The target is a bacterial GIY-YIG domain-containing protein: MTYFVYILLCSDNTYYTGCTNNLDRRLKEHNNSKKGAHYTKIRRPVKLVYKKEFKILKNARRREKEIKNWTRERKKALLKEFE

The starting nanobody, numbered sequentially rather than by an antibody scheme: EVQLVESGGGVVQPGGSLRLSCAASGFTIKNDAMYWYRQAAGIERELIASILPGMWTDYVKSVKGRFTISRDNSENTMYLQMNSLRAEDTGLYYCAKNKGNIVVYFSSGNPKYLYWGQGTLVTVSS

Predicted structure:
């Protein structure tokens, strides 16, 4: 089973971090479904800016928690390294 | 090993249509950001369309409404349907895929951050 930790850029230029075993379905839910998270539903459209694959759920959850503790500036700085 | 193989280029008259294909191997396109770039003679490659997981698509202004990016996850293949072709659409068309964890949207493409196909030539002429 493959797990993904991901970051979305929201329409208000804020970030959302999540973890899923089905990235395609979850991103569709964030943008188009009432199964999406409240945060992203009121800030649509949202755009994928980071993904990382894990084989073990525990490692994915640890990475998700780490990223959720980052400031907006740290998330932005990480993404800017690749501009 | 990641491989991207473009096909479907050719010679077409202005106003005509072509469909480009990008056959992918070594990864599952469903879970990645993928891109079409083009390069006219004497200029840098330019991003023209992108498709992300969740069927998100985006286009540059010059092709929006004329070109459609799509993918078939069962065939692991991305497509670019090009309609209402103009002379300025002439160029070498590349598919590209995200390298690493950051999803990039470079206008000119940076070889360090993307995997590239070999390109397929599109010529729009009378």
């Amino acid at each position: 089973m493959t797990y993904f930790v991901y970051i979305l850029l929201c329409s208000d230029n804020t970030y959302y971090t999540g973890c899923t075993n089905n990235l395609d379905r979850r991103l569709k839910e964030h943008n188009n479904s009432k199964k999406g998270a409240h945060y992203t539903k009121i800030r649509r459209p949202v755009k994928l800016v980071y993904k990382k694959e894990f084989k073990i759920l525990k490692n994915a959850r640890r990475r998700e928690k780490e990223i959720k503790n980052w400031t907006r500036e740290r998330k932005k700085a990480l993404l800017k390294e690749f501009e | 090993e990641v491989q991207l193989v473009e096909s479907g280029g050719g010679v077409v008259q202005p106003g005509g249509s072509l469909r480009l294909s990008c056959a992918a191997s070594g990864f599952t396109i469903k879970n990645d950001a993928m891109y079409w770039y083009r390069q006219a003679a004497g200029i840098e490659r330019e991003l023209i369309a992108s498709i992300l997981p969740g069927m998100w698509t985006d286009y540059v202004k010059s092709v929006k409404g004329r070109f459609t990016i799509s993918r078939d996850n069962s065939e692991n293949t991305m497509y670019l349907q090009m309609n209402s072709l103009r002379a300025e659409d002439t160029g070498l068309y590349y598919c590209a895929k995200n390298k690493g964890n950051i999803v990039v949207y470079f206008s000119s493409g940076n070889p360090k951050y993307l995997y590239w196909g070999q390109g397929t030539l599109v010529t729009v002429s009378s």

All structures and binding outcomes here come from computation, not from measurement.

## Mutant 1: positions 54 and 105

The nanobody edits are glycine 54 to proline in CDR2 and tyrosine 105 to phenylalanine in CDR3. The Gly54 backbone hydrogen-bonds to target Asp24, while Tyr105 rests on target Lys47 and hydrogen-bonds to the Leu48 backbone.

Predicted affinity falls, so the starting design remains the incumbent. No reliable binding geometry emerges. Proline lacks a backbone NH and phenylalanine lacks the hydroxyl, so either could cost a hydrogen bond.

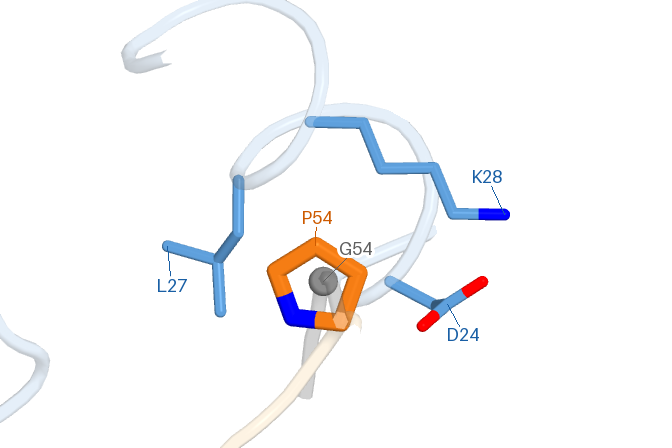
Glycine 54 to proline, with the old residue gray, the new one orange, and target Asp24, Leu27 and Lys28 blue. Dashes in these pictures mark polar contacts in a single prediction; some don't hold up in repeat predictions, and the text doesn't count them.

## Mutant 2: positions 103 and 105

In CDR3, valine 103 goes to isoleucine and tyrosine 105 to leucine. Val103 contacts target Leu48 and Val49, pairing backbones with the latter, and Tyr105 engages target Lys47 and Leu48.

The mutant comes out ahead in the prediction and becomes the incumbent. Ile103 keeps valine's contacts, while Leu105 moves to target Glu83. Binder Pro53 loses target Leu27, and binder Phe106 loses target Phe82 and Glu83. Isoleucine may fill the space against the strand better, but neither edit can be credited alone.

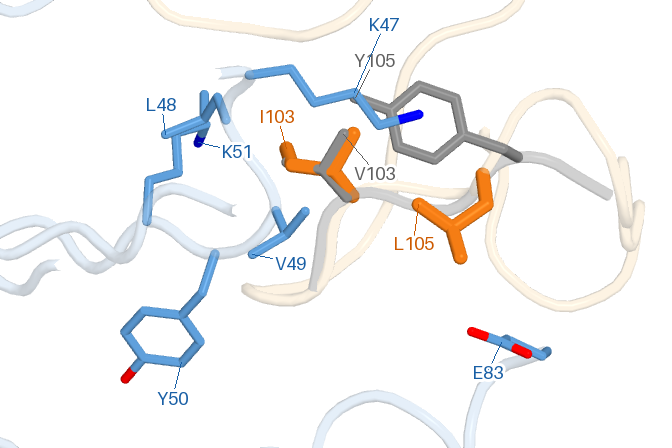
Valine 103 to isoleucine and tyrosine 105 to leucine, with target Lys47 through Lys51 and Glu83.

## Mutant 3: position 102

Isoleucine 102 to valine trims a CDR3 side chain that touches target Tyr50, Leu78, Leu79 and Phe82.

Predicted affinity rises, and the edit is kept. Val102 reaches only Leu79 and Phe82 on the target helix. The smaller hydrophobic residue perhaps sits more comfortably between strand and helix, despite touching less.

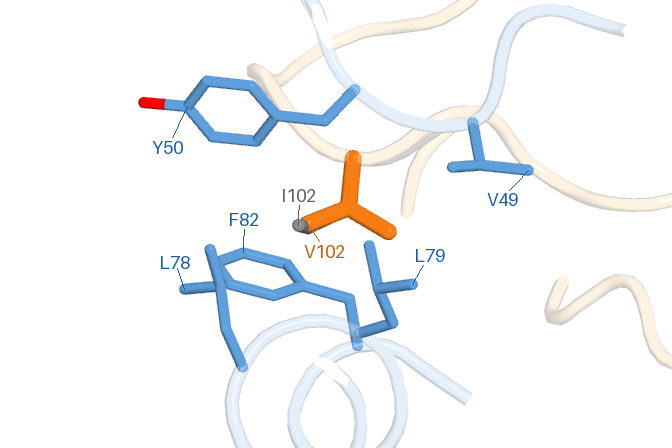
Isoleucine 102 to valine among target Tyr50, Leu78, Leu79 and Phe82.

## Mutant 4: positions 53 and 113

Here proline 53 goes to leucine in CDR2, and tyrosine 113 to histidine in CDR3. Pro53 sits against target Leu23 and Leu48, and Tyr113 against target Phe82.

The pair comes out far behind in the prediction. His113 retains its partner, but Leu53 trades target Leu48 for Asp24. Binder Trp56 also abandons target Pro45, Val46 and Lys47 for Asp24 and Leu27. That suggests a displaced CDR2, although histidine may share the blame.

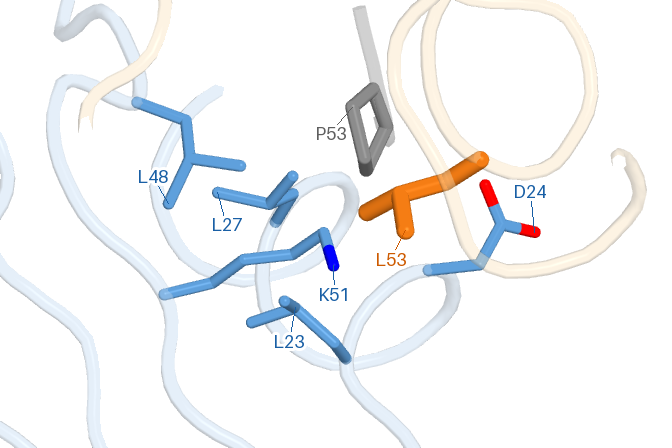
Proline 53 to leucine beside target Leu23, Asp24, Leu27 and Leu48.

## Mutant 5: positions 101 and 113

Asparagine 101 to isoleucine comes with tyrosine 113 to glutamine, both in CDR3. Asn101 lies along target Tyr50, Lys51 and Lys52, with a backbone hydrogen bond to Lys51. Tyr113 meets target Phe82.

Predicted affinity falls sharply. Ile101 keeps the backbone bond but packs against only target Tyr50, while Gln113 still reaches target Phe82. A greasy group near the lysines could be responsible, as could the loss of an aromatic pairing.

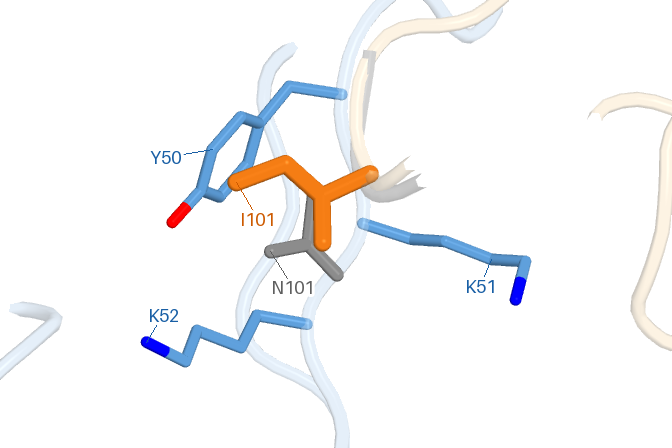
Asparagine 101 to isoleucine along target Tyr50, Lys51 and Lys52.

## Mutant 6: positions 32 and 102

The edits are aspartate 32 to glutamate in CDR1 and valine 102 to isoleucine. Asp32 lies against target Lys51 and forms a salt bridge with it, while Val102 touches target Leu79 and Phe82.

Together they are predicted to be harmful. Glu32 keeps the bridge without the packing, and Ile102 regains target Tyr50 and Leu78. Isoleucine already trails valine in the mutant 3 comparison, so glutamate's share of the loss is uncertain.

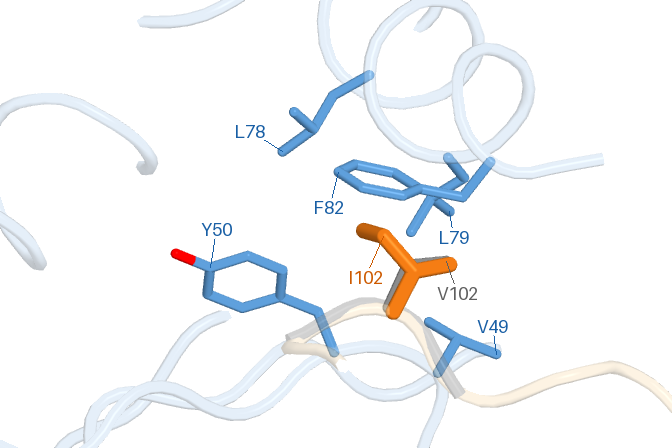
Valine 102 to isoleucine with target Tyr50, Leu78, Leu79 and Phe82.

## Mutant 7: positions 52 and 103

This mutant swaps isomers: leucine 52 to isoleucine in CDR2, and isoleucine 103 to leucine. Both old residues touch target Leu48, and Ile103 also pairs with target Val49.

It lands far behind the incumbent in the prediction, with no trustworthy placement on the target. Branching may matter here, since valine and isoleucine at 103 both branch at the beta carbon, which favors strand geometry. Adding such a branch at 52 might instead crowd CDR2.

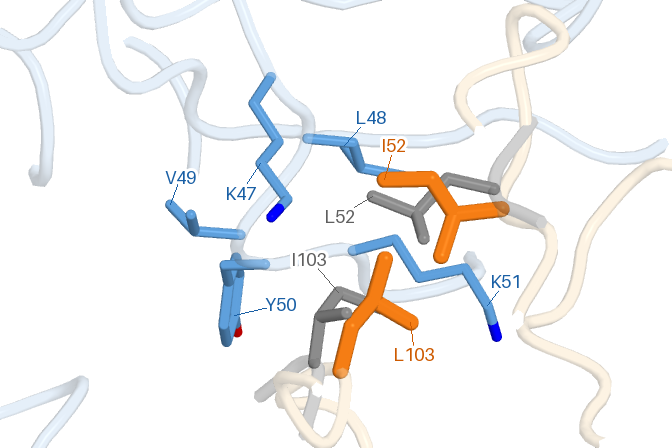
Isoleucine 103 to leucine and leucine 52 to isoleucine near target Lys47 through Lys51.

## Mutant 8: positions 53 and 102

Proline 53 to phenylalanine is paired with valine 102 to threonine. Pro53 contacts target Leu23 and Leu48, and Val102 contacts target Leu79 and Phe82.

Predicted affinity falls steeply, and the modelled complex is too uncertain to read contacts from. Phenylalanine replaces a compact, rigid residue with a bulky one, while threonine brings a hydroxyl to a hydrophobic patch. Either is a plausible cause.

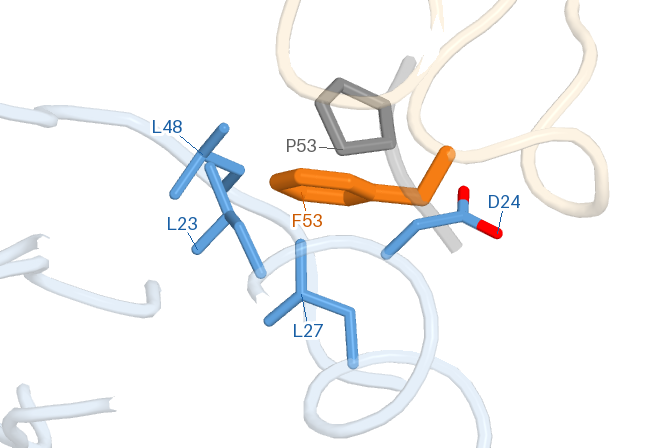
Proline 53 to phenylalanine, laid onto the incumbent's pose, with target Leu23, Asp24, Leu27 and Leu48.

## Mutant 9: positions 30 and 108

Lysine 30 goes to serine in CDR1, and serine 108 to glycine in CDR3. Lys30 only grazes target Asp24, as Ser108 does target Glu83.

The combination is predicted to be helpful and takes over as the incumbent. Ser30 settles against target Asp24, Gly108 stays marginal, and binder Leu52 eases away from target Leu48. Serine may fit beside the helix better than a long lysine, or glycine may let CDR3 relax.

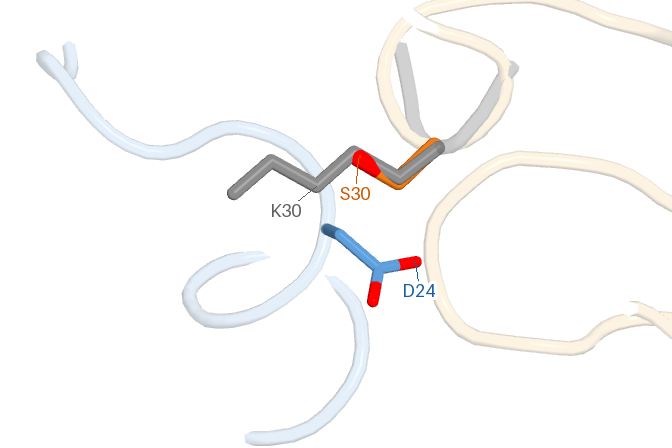
Lysine 30 to serine next to target Asp24.

## Mutant 10: position 101

Asparagine 101 to serine shortens the side chain lying along target Tyr50, Lys51 and Lys52.

This comes out behind in the prediction. Ser101 keeps the backbone pairing and adds a hydrogen bond to the target Lys51 backbone, but packs against Tyr50 alone. The extra bond apparently does not make up for asparagine's reach along the strand.

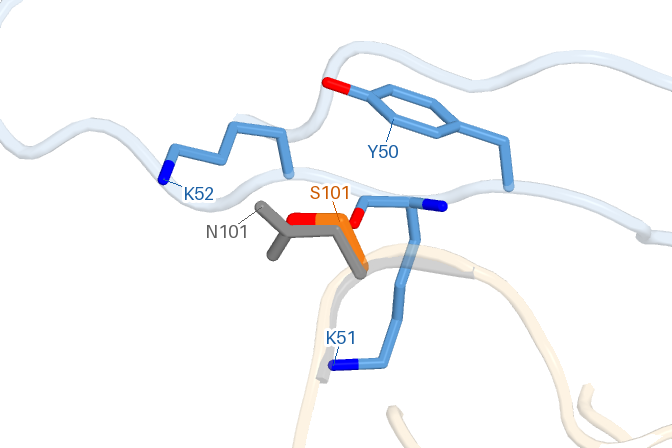
Asparagine 101 to serine with target Tyr50, Lys51 and Lys52.

## Mutant 11: position 56

Tryptophan 56 to tyrosine changes the CDR2 ring that covers target Pro45, Val46 and Lys47.

The edit is predicted to be harmless but brings no clear gain, so the incumbent keeps tryptophan. Tyr56 holds target Pro45 and Lys47 and releases Val46. A smaller aromatic ring seems sufficient for this surface.

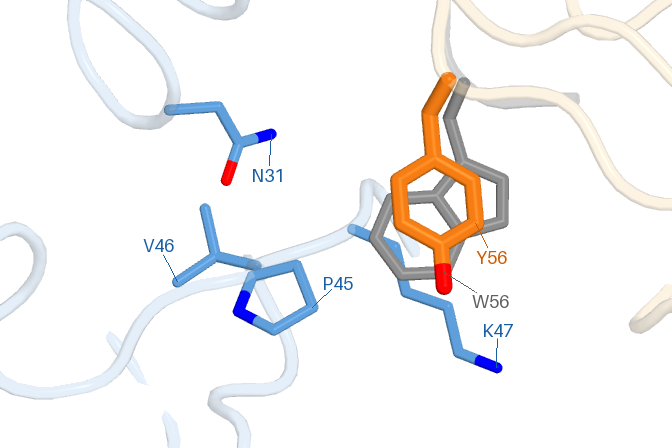
Tryptophan 56 to tyrosine beside target Pro45, Val46 and Lys47.

## Mutant 12: position 52

Leucine 52 to alanine cuts back a residue that now only brushes target Lys47 and Leu48.

Predicted affinity falls a long way. Ala52 makes no consistent target contact, binder Leu105 picks up target Lys47, and binder Asn110 loses target Glu83. These small shifts hardly explain so large a drop. Leucine may be supporting the binding loops from within.

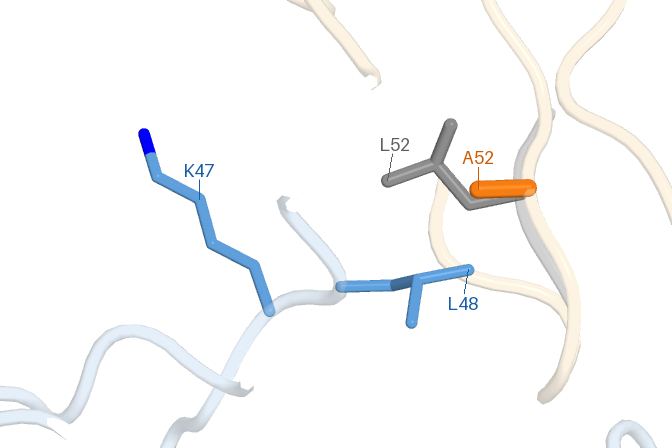
Leucine 52 to alanine near target Lys47 and Leu48.

## Mutant 13: positions 53 and 56

Both edits are in CDR2: proline 53 to tyrosine and tryptophan 56 to tyrosine. Pro53 meets target Leu23 and Leu48, and Trp56 spans target Pro45 through Lys47.

The prediction puts this mutant far behind. Tyr53 adds target Leu27, but Tyr56 leaves its patch to hydrogen-bond with the target's Asn31. Binder Ser30 and Asp32 also lose packing. Since Tyr56 alone is tolerated, the likely culprit is bulk at 53 pushing the loops out of place.

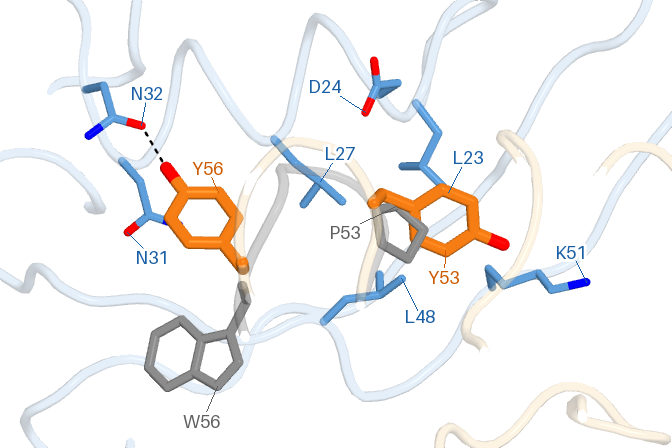
Proline 53 to tyrosine and tryptophan 56 to tyrosine, with target Leu23, Leu27, Asn31 and Leu48.

## Mutant 14: positions 30 and 110

Serine 30 to lysine accompanies asparagine 110 to lysine in CDR3. Ser30 touches target Asp24, and Asn110 touches target Glu83.

The pair is predicted to be very harmful. Lys30 scarcely reaches target Asp24, and Lys110 has no lasting target contact. Despite the opposite charges, neither forms a salt bridge, so these spots probably suit short polar side chains better than long, flexible ones.

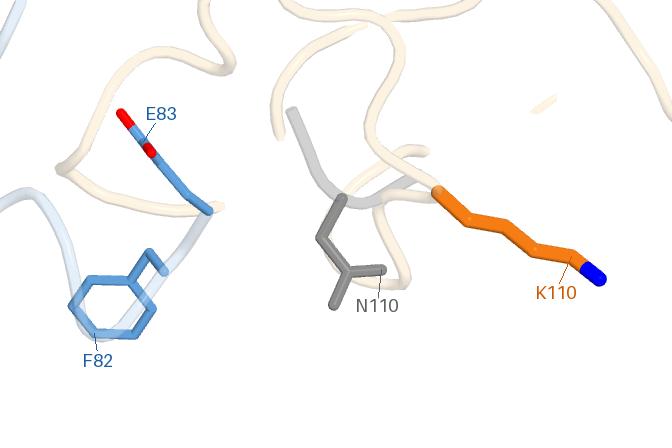
Asparagine 110 to lysine near target Phe82 and Glu83.

## Mutant 15: positions 101 and 102

Asparagine 101 goes to aspartate and valine 102 to isoleucine. Asn101 runs along target Tyr50 through Lys52, while Val102 faces target Leu79 and Phe82.

Predicted affinity falls heavily. Asp101 keeps the backbone bond and gains a salt bridge to target Lys52, but loses packing against Lys51. Ile102 again adds target Tyr50 and Leu78. Isoleucine probably explains part of the loss, and stripping water from a charged aspartate may cost more than the bridge returns.

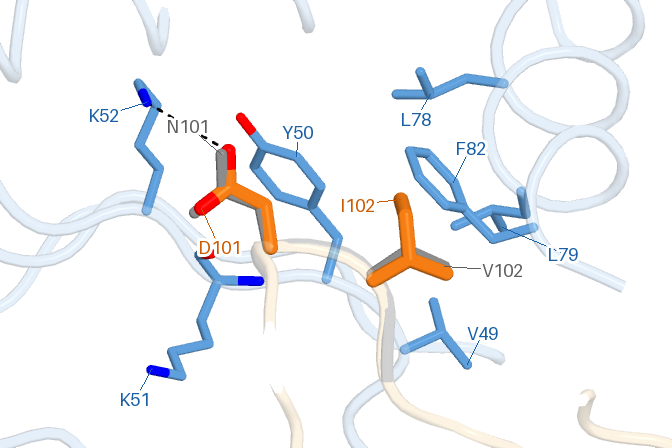
Asparagine 101 to aspartate and valine 102 to isoleucine, with target Tyr50, Lys51, Lys52, Leu79 and Phe82.

## Mutant 16: position 32

Aspartate 32 to glutamine puts a longer, neutral side chain in place of the one salt-bridged to target Lys51.

The mutant comes out far behind in the prediction. Gln32 hydrogen-bonds to target Lys51 and Glu53, and binder Asn31 gains bonds to the target backbone at Leu23 and Asp24, while binder Asn110 loses target Glu83. The neutral bonds seem a poor substitute for the charge pair.

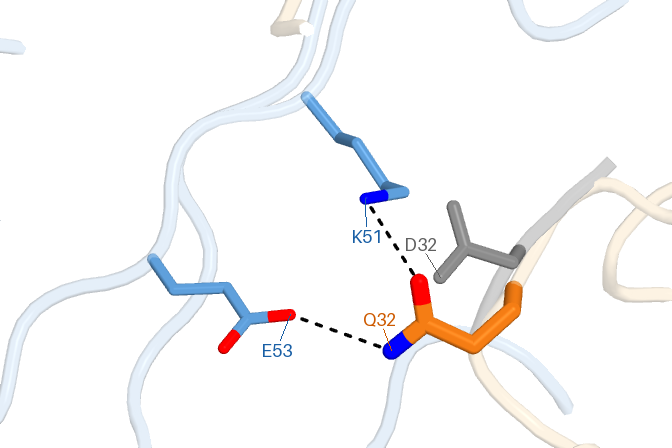
Aspartate 32 to glutamine with target Lys51 and Glu53.

## Mutant 17: positions 56 and 98

Tryptophan 56 to tyrosine now comes with asparagine 98 to threonine in CDR3. Trp56 covers target Pro45 through Lys47, whereas Asn98 has no regular target partner.

A large fall in predicted affinity follows. Tyr56 makes the same contacts as in mutant 11, Thr98 stays off the target, and binder Leu105 gains target Val49. Because Tyr56 alone is neutral, suspicion falls on Thr98 or the combination. The contacts do not explain it, though Asn98 may help shape CDR3.

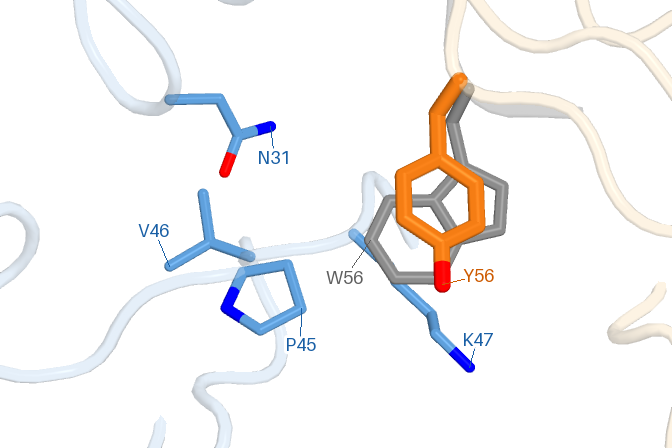
Tryptophan 56 to tyrosine with target Asn31, Pro45, Val46 and Lys47.

## Mutant 18: positions 53 and 102

Proline 53 to phenylalanine and valine 102 to threonine return, now alongside Ser30 and Gly108. As before, Pro53 touches target Leu23 and Leu48, and Val102 touches target Leu79 and Phe82.

Again the pair is predicted to be very harmful, and no dependable pose results. The edits at 30 and 108 evidently do not offset the suspected problems of bulk and polarity.

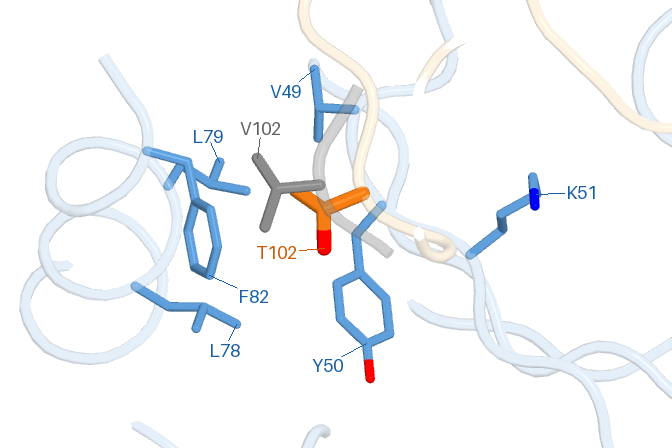
Valine 102 to threonine, laid onto the incumbent's pose, with target Tyr50, Leu78, Leu79 and Phe82.

## Mutant 19: positions 32 and 102

Aspartate 32 to glutamate and valine 102 to isoleucine are also repeated on the current incumbent. Asp32 bridges to target Lys51, and Val102 leans on target Leu79 and Phe82.

This time the mutant comes out far behind in the prediction. As in mutant 6, Glu32 keeps the bridge without the packing and Ile102 spreads onto target Tyr50 and Leu78. Both side chains may be slightly too large, but the contacts do not explain the wider gap.

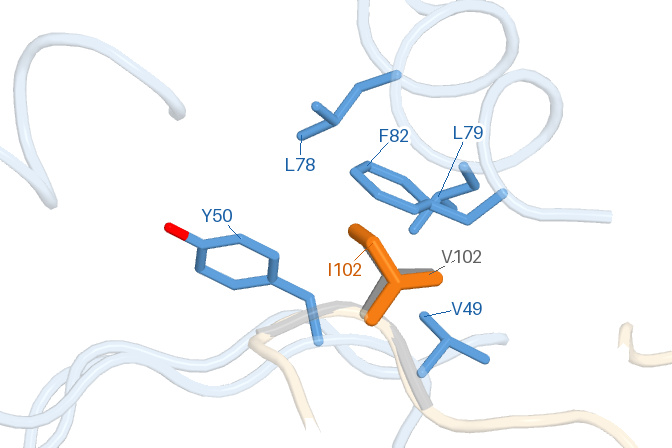
Valine 102 to isoleucine beside target Val49, Tyr50, Leu78, Leu79 and Phe82.

## What the predictions favor

The best design overall is mutant 9: EVQLVESGGGVVQPGGSLRLSCAASGFTISNDAMYWYRQAAGIERELIASILPGMWTDYVKSVKGRFTISRDNSENTMYLQMNSLRAEDTGLYYCAKNKGNVIVLFSGGNPKYLYWGQGTLVTVSS

It carries lysine 30 to serine, isoleucine 102 to valine, valine 103 to isoleucine, tyrosine 105 to leucine and serine 108 to glycine. Its predicted affinity is far above that of the start, and its interface is modelled with confidence.

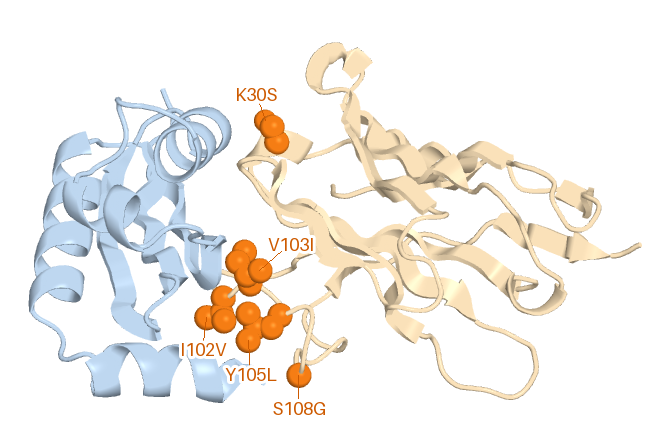
The final complex, with the target pale blue, the binder pale orange and the side chains that differ from the start as orange spheres.

The predictions favor a CDR3 that pairs its backbone with the target strand at Val49 and Lys51. That stretch does best with a neutral, polar Asn101, a small hydrophobic Val102 against target Leu79 and Phe82, and a beta-branched Ile103 over target Leu48. Nearby, aromatic Tyr113 meets target Phe82 and Asn110 meets target Glu83, though neither is tested alone.

In CDR1, the preferred arrangement has the short acid Asp32 on target Lys51 and a small Ser30 beside target Asp24. That target aspartate also takes a backbone hydrogen bond from binder Gly54 and a salt bridge from framework Arg71. CDR2 does best with compact Pro53 against target Leu23 and Leu48, plus tryptophan or tyrosine at 56 over target Pro45 and Lys47.

The predictions argue against neutralizing binder position 32 or enlarging 102. With less certainty, because the edits come in pairs, they also disfavor bulk at 53, a hydroxyl at 102 and lysines at 30 and 110. Binder Leu52, and probably Asn98, are worth keeping despite little direct contact. Against this target, an added contact or hydrogen bond is by itself a poor guide to predicted affinity.